User: The target is a dynein light chain from Taeniidae, and the binder is a nanobody. What do mutations in the binder do to the interface? Residue numbers run straight along each chain, not by an antibody scheme.
Target sequence: MYKQQEKLEVRSSKMPKDMERDALETARRALDRNSEPRAVANMIKKEFDERYTPNWHCIVGNHFGSFITHVENNFIYFSRGKTAILLWKTA
Starting nanobody sequence: QVQLVESGGRLVQTGGSLRLSCAASGDILSIYPMGWFRQAPGKEREFVAAISRSGKFTYYADSVAGRFTISRDNAKNTVALQMNSLKPEDTAIYYCAAMQGIYGGYPVDYWGQGTQVTVSS

Co-folded model of the target and the binder:
């Protein structure tokens, strides 16, 4: 059985520590439960809209460029292995 | 505009139970996770409990876990705190809050006026 050895690595974070921890934990569960990038993004976005005020957005993929505007202190970019995850909130 | 109005605070004996209610105006419950905080005399306001926008997730301070239950009724625009097995150290002013997240320590956008709970020996 393949053992998950790859760690979540924060690339850029503008988020309080507790929210950052929550984002990483949510992503870990989403990645463990789903193989499709869209399903991973959907789970993360929906959980953040549920646990925080809306409106959250999430991109999951191996390679992407992004340029977004976010609500202050509501942004994180992180990865596990080849999978990159961008999570941010708009007004 | 936005108003949060707590009710139900009163004097109860140790070991007793009490239910607090918070009525919210407008769309507050559809937008916000909701919570309860409390402030005892001479102490700072502390987190008690939070509930997510649909009620799917709850979070409790260690000091009240297992004794208090937060709930929400979005149709009636209310949030409740059921407090069981009350102790003198639960004596405080209890505040309803519209929160940016269900963990304590996140900003609160709106506070209620507070309701006094007193637990006698």

Expert: Both the structures and the outcomes discussed here are computed, not measured: they are likely, but unverified, predictions from a structural model.

User: Take P33M plus G55S first. What do those two binder residues touch beforehand, and what happens?

Expert: P33, in CDR1, rests against the target's Y52, while G55, in CDR2, makes only slight contact with the target's E50. The double mutant comes out behind the parent sequence in the prediction, so the starting sequence stays the parent. Neither M33 nor S55 settles into a position the model is sure of. A flexible methionine may be a poor replacement for a compact proline, but the pair can't show which mutation does the harm.

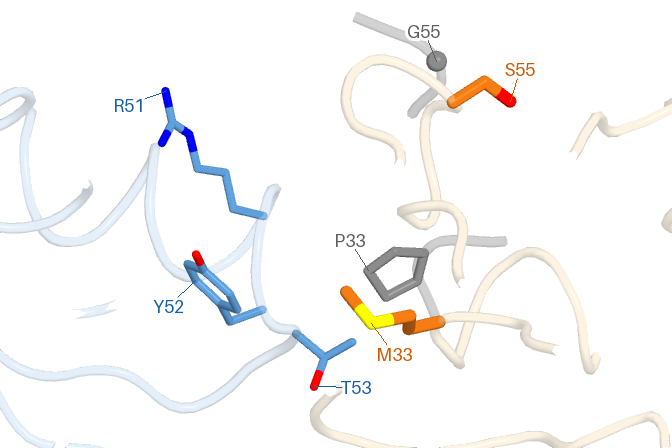
P33M and G55S on the binder (old side chains gray, new ones orange), near the target's R51, Y52 and T53 (blue). Each close-up shows one of several predicted models, with close polar atoms joined by dashes; the text counts only contacts that most of the models share.

User: What about F57Y? It adds just a hydroxyl to an aromatic ring in CDR2.

Expert: F57 lies against the target's E50 and R51. With tyrosine there, the modelled interaction gets stronger, and this design becomes the new parent sequence. Y57 keeps both neighbors, reaches the target's E47 as well and hydrogen-bonds to it. Nearby, the binder's K56 now forms a salt bridge with E47 and packs against E50. The likely reason is that the ring gains a polar group where the target offers an acid.

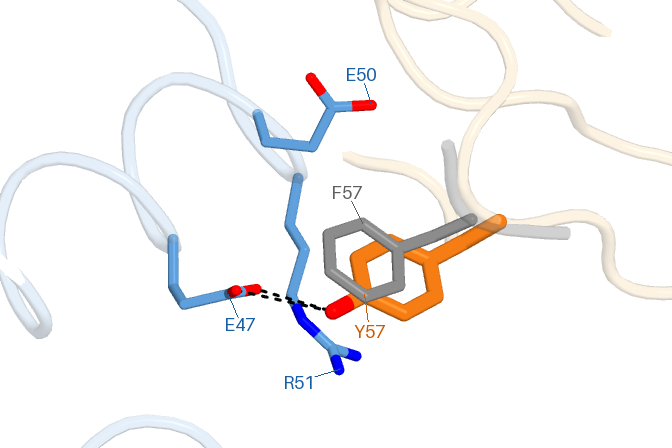
F57Y on the binder, beside the target's E47, E50 and R51.

User: Next, Q100R in CDR3. Would a positive charge help there?

Expert: Q100 pairs with the target's T53 through hydrogen bonds between the two backbones. The arginine design falls behind in the prediction, and the F57Y design remains the parent. R100 has only light contact with the target's Y52 and T53, and the backbone pairing is gone. The larger, charged side chain probably disturbs that pairing, with no acid among its contacts to repay the loss.

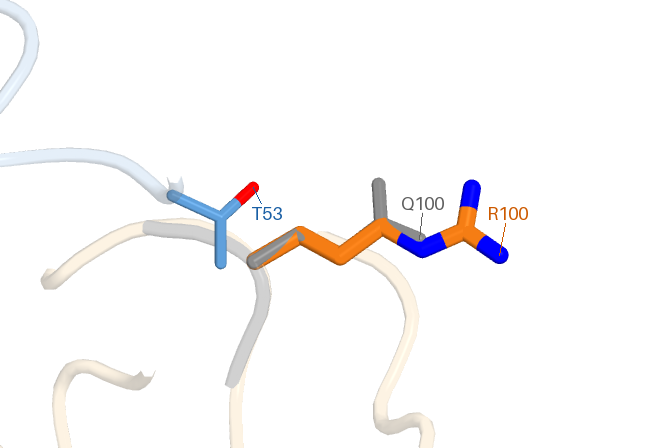
Q100R on the binder, facing the target's T53.

User: Then a double mutation, Y32T plus Y59F. What are those tyrosines doing?

Expert: Y32, in CDR1, packs against the target's T53. Y59, in CDR2, has no steady contact with the target. Together the mutations put the design far behind in the prediction, so the parent is unchanged. The model can't place T32 or F59 with confidence. Losing the broad ring at 32 may explain part of the drop, since threonine is much smaller, but the two effects aren't separated.

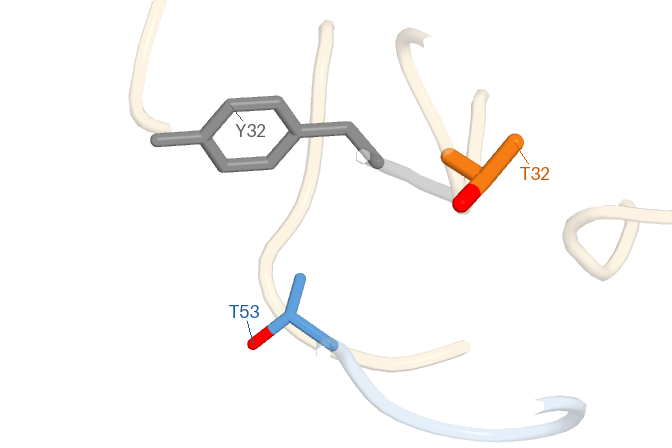
Y32T on the binder, next to the target's T53.

User: How does Y103R in CDR3 fare? In the parent sequence, Y103 packs against the target's D22.

Expert: This one comes out ahead in the prediction and is carried forward as the new parent. R103 forms a salt bridge with D22, although it also sits near two positive target residues, R21 and R51. The attraction between opposite charges at D22 plausibly outweighs that repulsion.

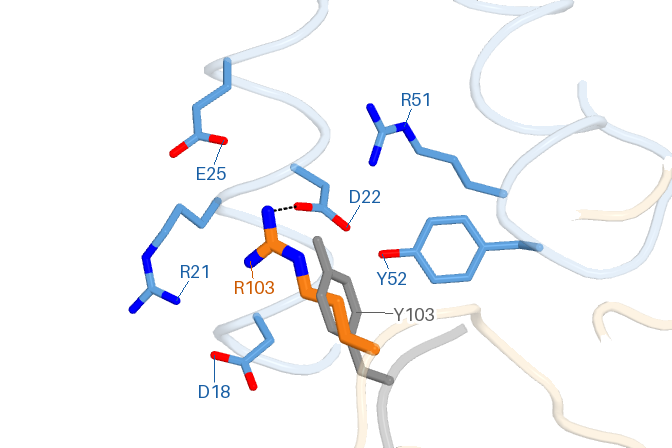
Y103R on the binder, among the target's D18, R21, D22, E25, R51 and Y52.

User: R53K keeps the positive charge in CDR2. Is charge all that matters at that position?

Expert: R53 does several jobs. Its side chain hydrogen-bonds to the backbone of the target's D49 and packs against P54, while its own backbone pairs with that of E50. With lysine, the modelled interaction becomes much weaker, and R53 stays in the parent. K53 retains only the backbone pairing with E50. Charge alone therefore seems insufficient; arginine's larger, flatter end group probably suits this spot better.

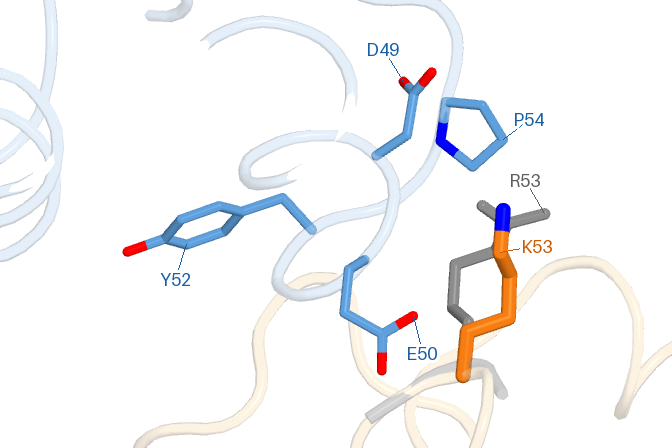
R53K on the binder, near the target's D49, E50, Y52 and P54.

User: Now Y57F plus Y106W, which swaps two tyrosines for other aromatics.

Expert: Y57 hydrogen-bonds to the target's E47 and packs against E47, E50 and R51. Y106, in CDR3, packs against D18, M19 and Y52, with hydrogen bonds to Y52 and to the backbone of M19. The double mutant comes out behind in the prediction, and neither mutation is kept. F57 loses its contact with E47, while W106 packs against P16, M19 and Y52 without hydrogen bonds. Lost polar contacts are a likely cause, though the share of each mutation is unknown.

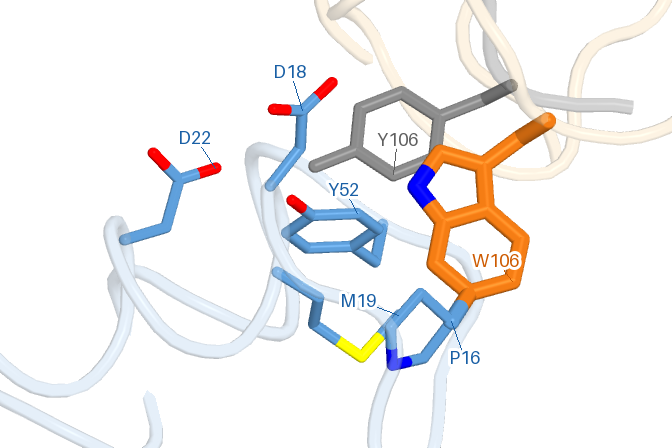
Y106W on the binder, surrounded by the target's P16, D18, M19, D22 and Y52.

User: What if a small CDR2 residue becomes a large one, as in S52Y?

Expert: S52 packs against the target's E50 and hydrogen-bonds to it. Tyrosine leaves the design far behind in the prediction, so the parent keeps its serine. The model finds no reliable position for Y52 of the binder. Its bulk probably doesn't fit where the small serine did.

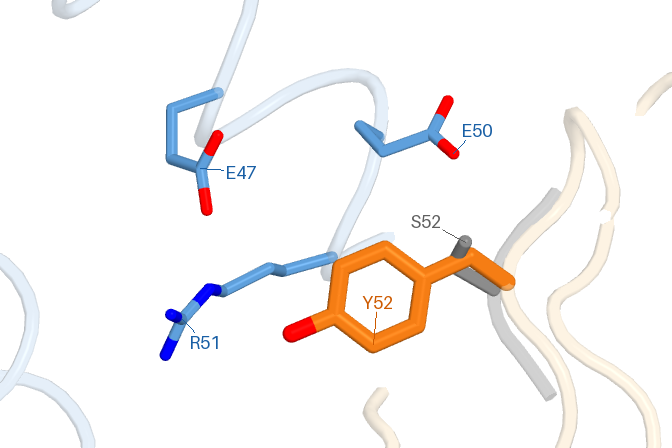
S52Y on the binder, by the target's E47, E50 and R51.

User: And S54Q plus Y106Q, with glutamine entering both CDR2 and CDR3?

Expert: S54 bonds to the target's E50 through both its backbone and its side chain. Y106 still has the contacts with D18, M19 and Y52 described above. The pair comes out ahead in the prediction and becomes the new parent sequence. Q54 keeps the backbone hydrogen bond and packs against E50, and the neighboring G55 gains a backbone hydrogen bond to E50. Q106, however, touches only Y52. The contacts don't fully explain the gain, given how much is lost at 106, and neither mutation can claim it alone.

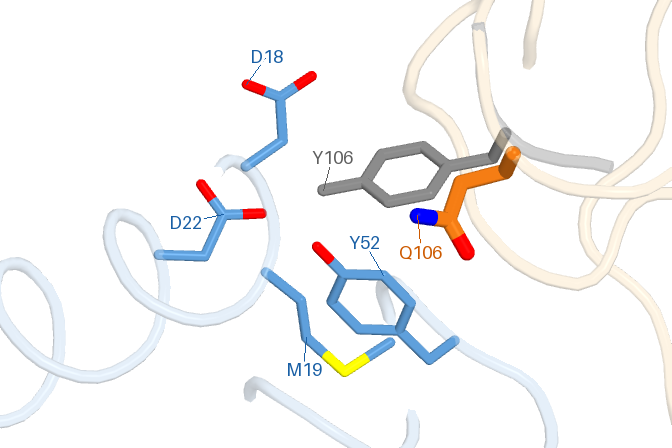
Y106Q on the binder, near the target's D18, M19, D22 and Y52.

User: With G55 now hydrogen-bonded to E50 through its backbone, does G55K add a useful charge?

Expert: The modelled interaction gets weaker, and glycine stays. K55 makes only marginal contact with E50, and the backbone hydrogen bond disappears. Opposite charge isn't enough here; a long side chain probably disturbs a close approach that glycine allows.

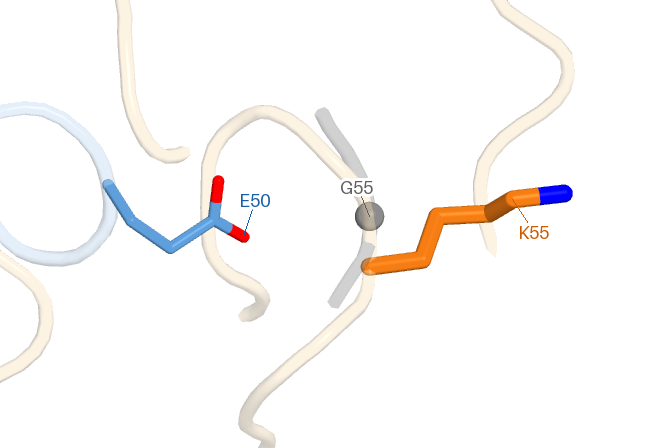
G55K on the binder, close to the target's E50.

User: Y57R would put a charge opposite E47, which Y57 already reaches by a hydrogen bond while packing against E47, E50 and R51. Does it help?

Expert: It comes out about level with the parent sequence in the prediction, so Y57 is retained. R57 forms a salt bridge with E47, but K56 loses its own. R57 also lies near the target's positive R29 and R51. One salt bridge seems to replace another, with some repulsion added.

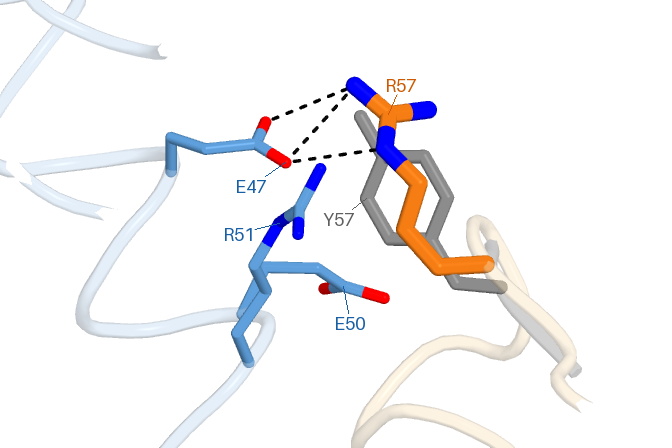
Y57R on the binder, with the target's E47, E50 and R51.

User: R53 still bonds to the backbone of D49, pairs with E50 and packs against P54. Could an aromatic do the job, as in R53Y?

Expert: The design drops far behind in the prediction, and the parent is unchanged. Y53 packs against D49 and E50 and keeps the backbone pairing with E50, but loses the bond to D49 and the contact with P54. Q54 gains a hydrogen bond to E50, and R103 packs against Y52. Elsewhere, Y32 loses T53, P33 loses Y52, and Q100 keeps only part of its pairing with T53. Tyrosine apparently can't replace arginine's polar reach.

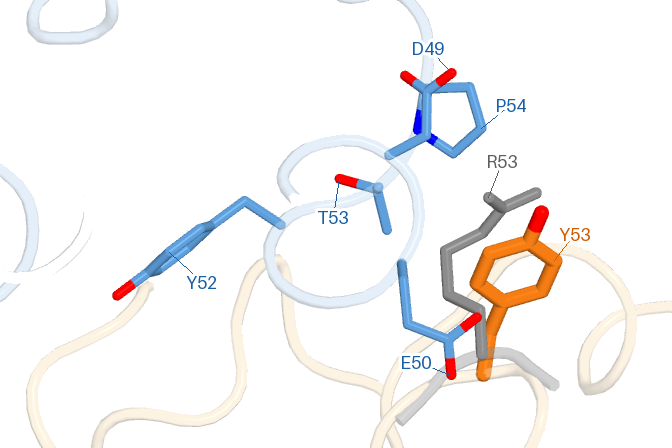
R53Y on the binder, near the target's D49, E50, Y52, T53 and P54.

User: At 103, R103 packs against D18 and forms a salt bridge with D22, with R21's like charge nearby. What does R103H do?

Expert: Histidine comes out ahead in the prediction, giving a new parent sequence. H103 packs against D18, D22 and Y52 and hydrogen-bonds to both D22 and Y52. A smaller, polar aromatic ring plausibly serves the acid and the tyrosine together, with less repulsion from R21.

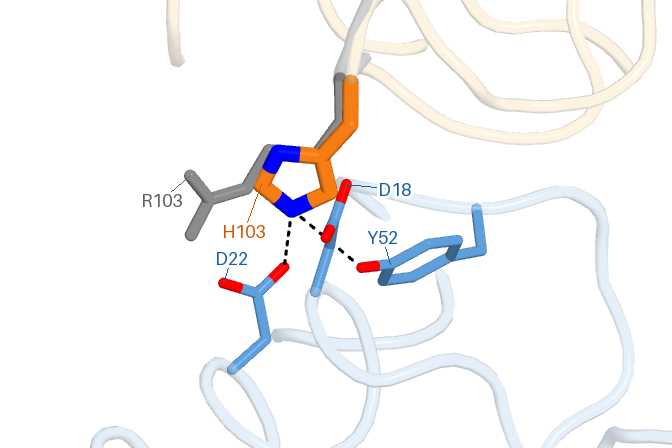
R103H on the binder, between the target's D18, D22 and Y52.

User: P33M on its own, then, with P33 still against the target's Y52?

Expert: It falls far behind in the prediction, and proline remains. M33 has no position the model trusts. Since this is a single mutation, the loss belongs to position 33 in this parent, probably because methionine is longer and more flexible than proline.

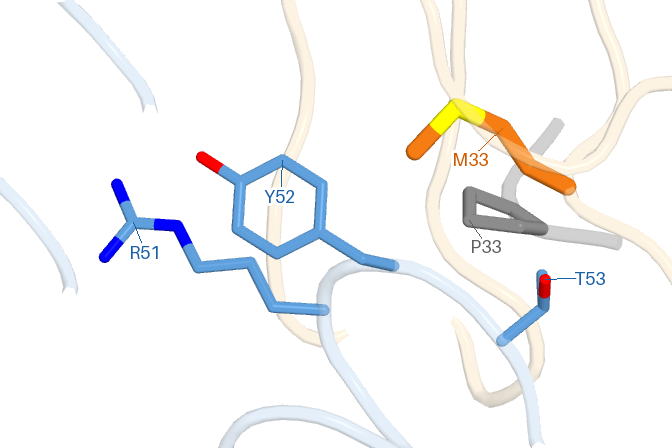
P33M on the binder, near the target's R51, Y52 and T53.

User: Does R53Y behave differently now that H103 is present? R53 has the same contacts as before.

Expert: No, the modelled interaction is again much weaker, and R53 stays. Y53 keeps the backbone pairing and packs against E50, while Q54 gains a hydrogen bond to E50. But P33 loses Y52, Q100 loses its backbone pairing with T53, and H103 no longer packs against D22. Losing arginine's side-chain contacts is again the likely root.

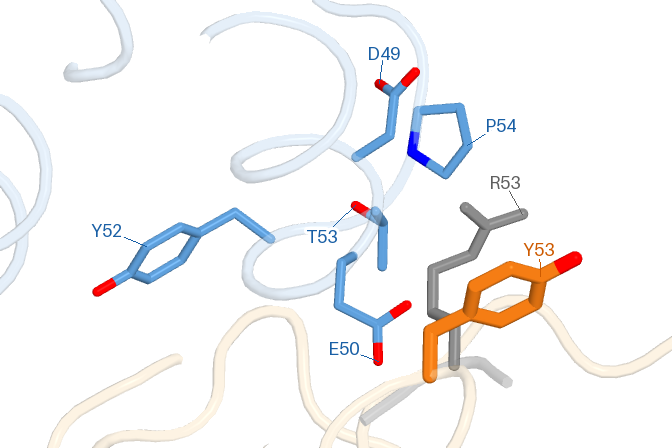
R53Y on the binder carrying H103, near the target's D49, E50, Y52, T53 and P54.

User: And S52Y in this parent, where S52 still packs against E50 and hydrogen-bonds to it?

Expert: It also lands far behind in the prediction, so the parent stands. The new tyrosine again has no dependable placement, which fits a site too tight for a large ring.

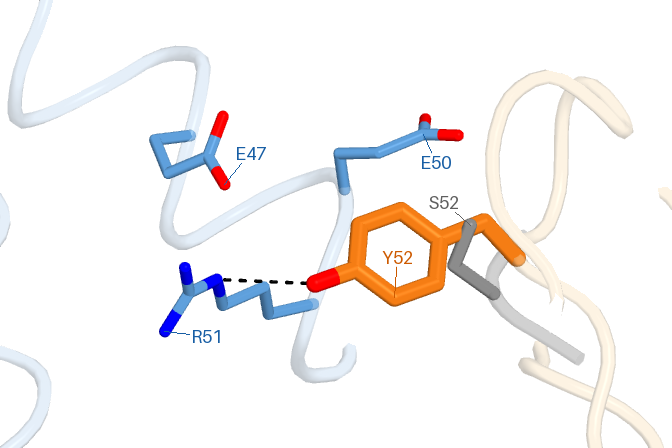
S52Y on the binder carrying H103, near the target's E47, E50 and R51.

User: Which design is best overall, and what does this target want from a binder?

Expert: The best is the parent that R103H produced, predicted to be far ahead of the start. It combines F57Y, S54Q, Y103H and Y106Q.
Final nanobody sequence: QVQLVESGGRLVQTGGSLRLSCAASGDILSIYPMGWFRQAPGKEREFVAAISRQGKYTYYADSVAGRFTISRDNAKNTVALQMNSLKPEDTAIYYCAAMQGIHGGQPVDYWGQGTQVTVSS

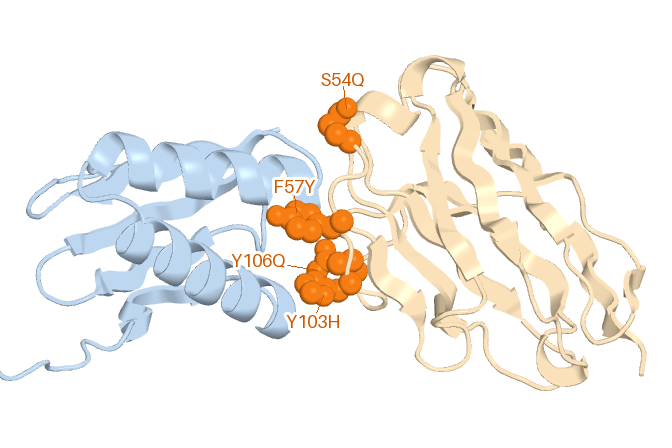
The whole final complex, with the target pale blue, the binder pale orange and the side chains that differ from the start as orange spheres.

The predictions favor a binder that meets the target's acidic residues with well-placed polar groups and leaves the backbone pairings intact. In CDR2, position 53 wants arginine, since both lysine and tyrosine cost a lot. Position 52 wants a small polar residue such as serine beside E50, not a bulky ring. Position 57 suits tyrosine, which reaches E47; arginine does about as well. Glycine is favored over lysine at 55.

In CDR1, keep the compact P33 against Y52. Y32 against T53 is probably worth keeping too, though it was only changed alongside Y59. In CDR3, Q100 supports the pairing with T53, and arginine there is unfavorable. Position 103 faces D22: arginine improves on tyrosine, and histidine improves on arginine. Glutamine at 54 and 106 is favored as a pair, with the separate contributions unknown.

Above all, avoid adding positive charge merely because acids are near. It helps at 103, but not at 55 or 100, and the target's own arginines lie close by.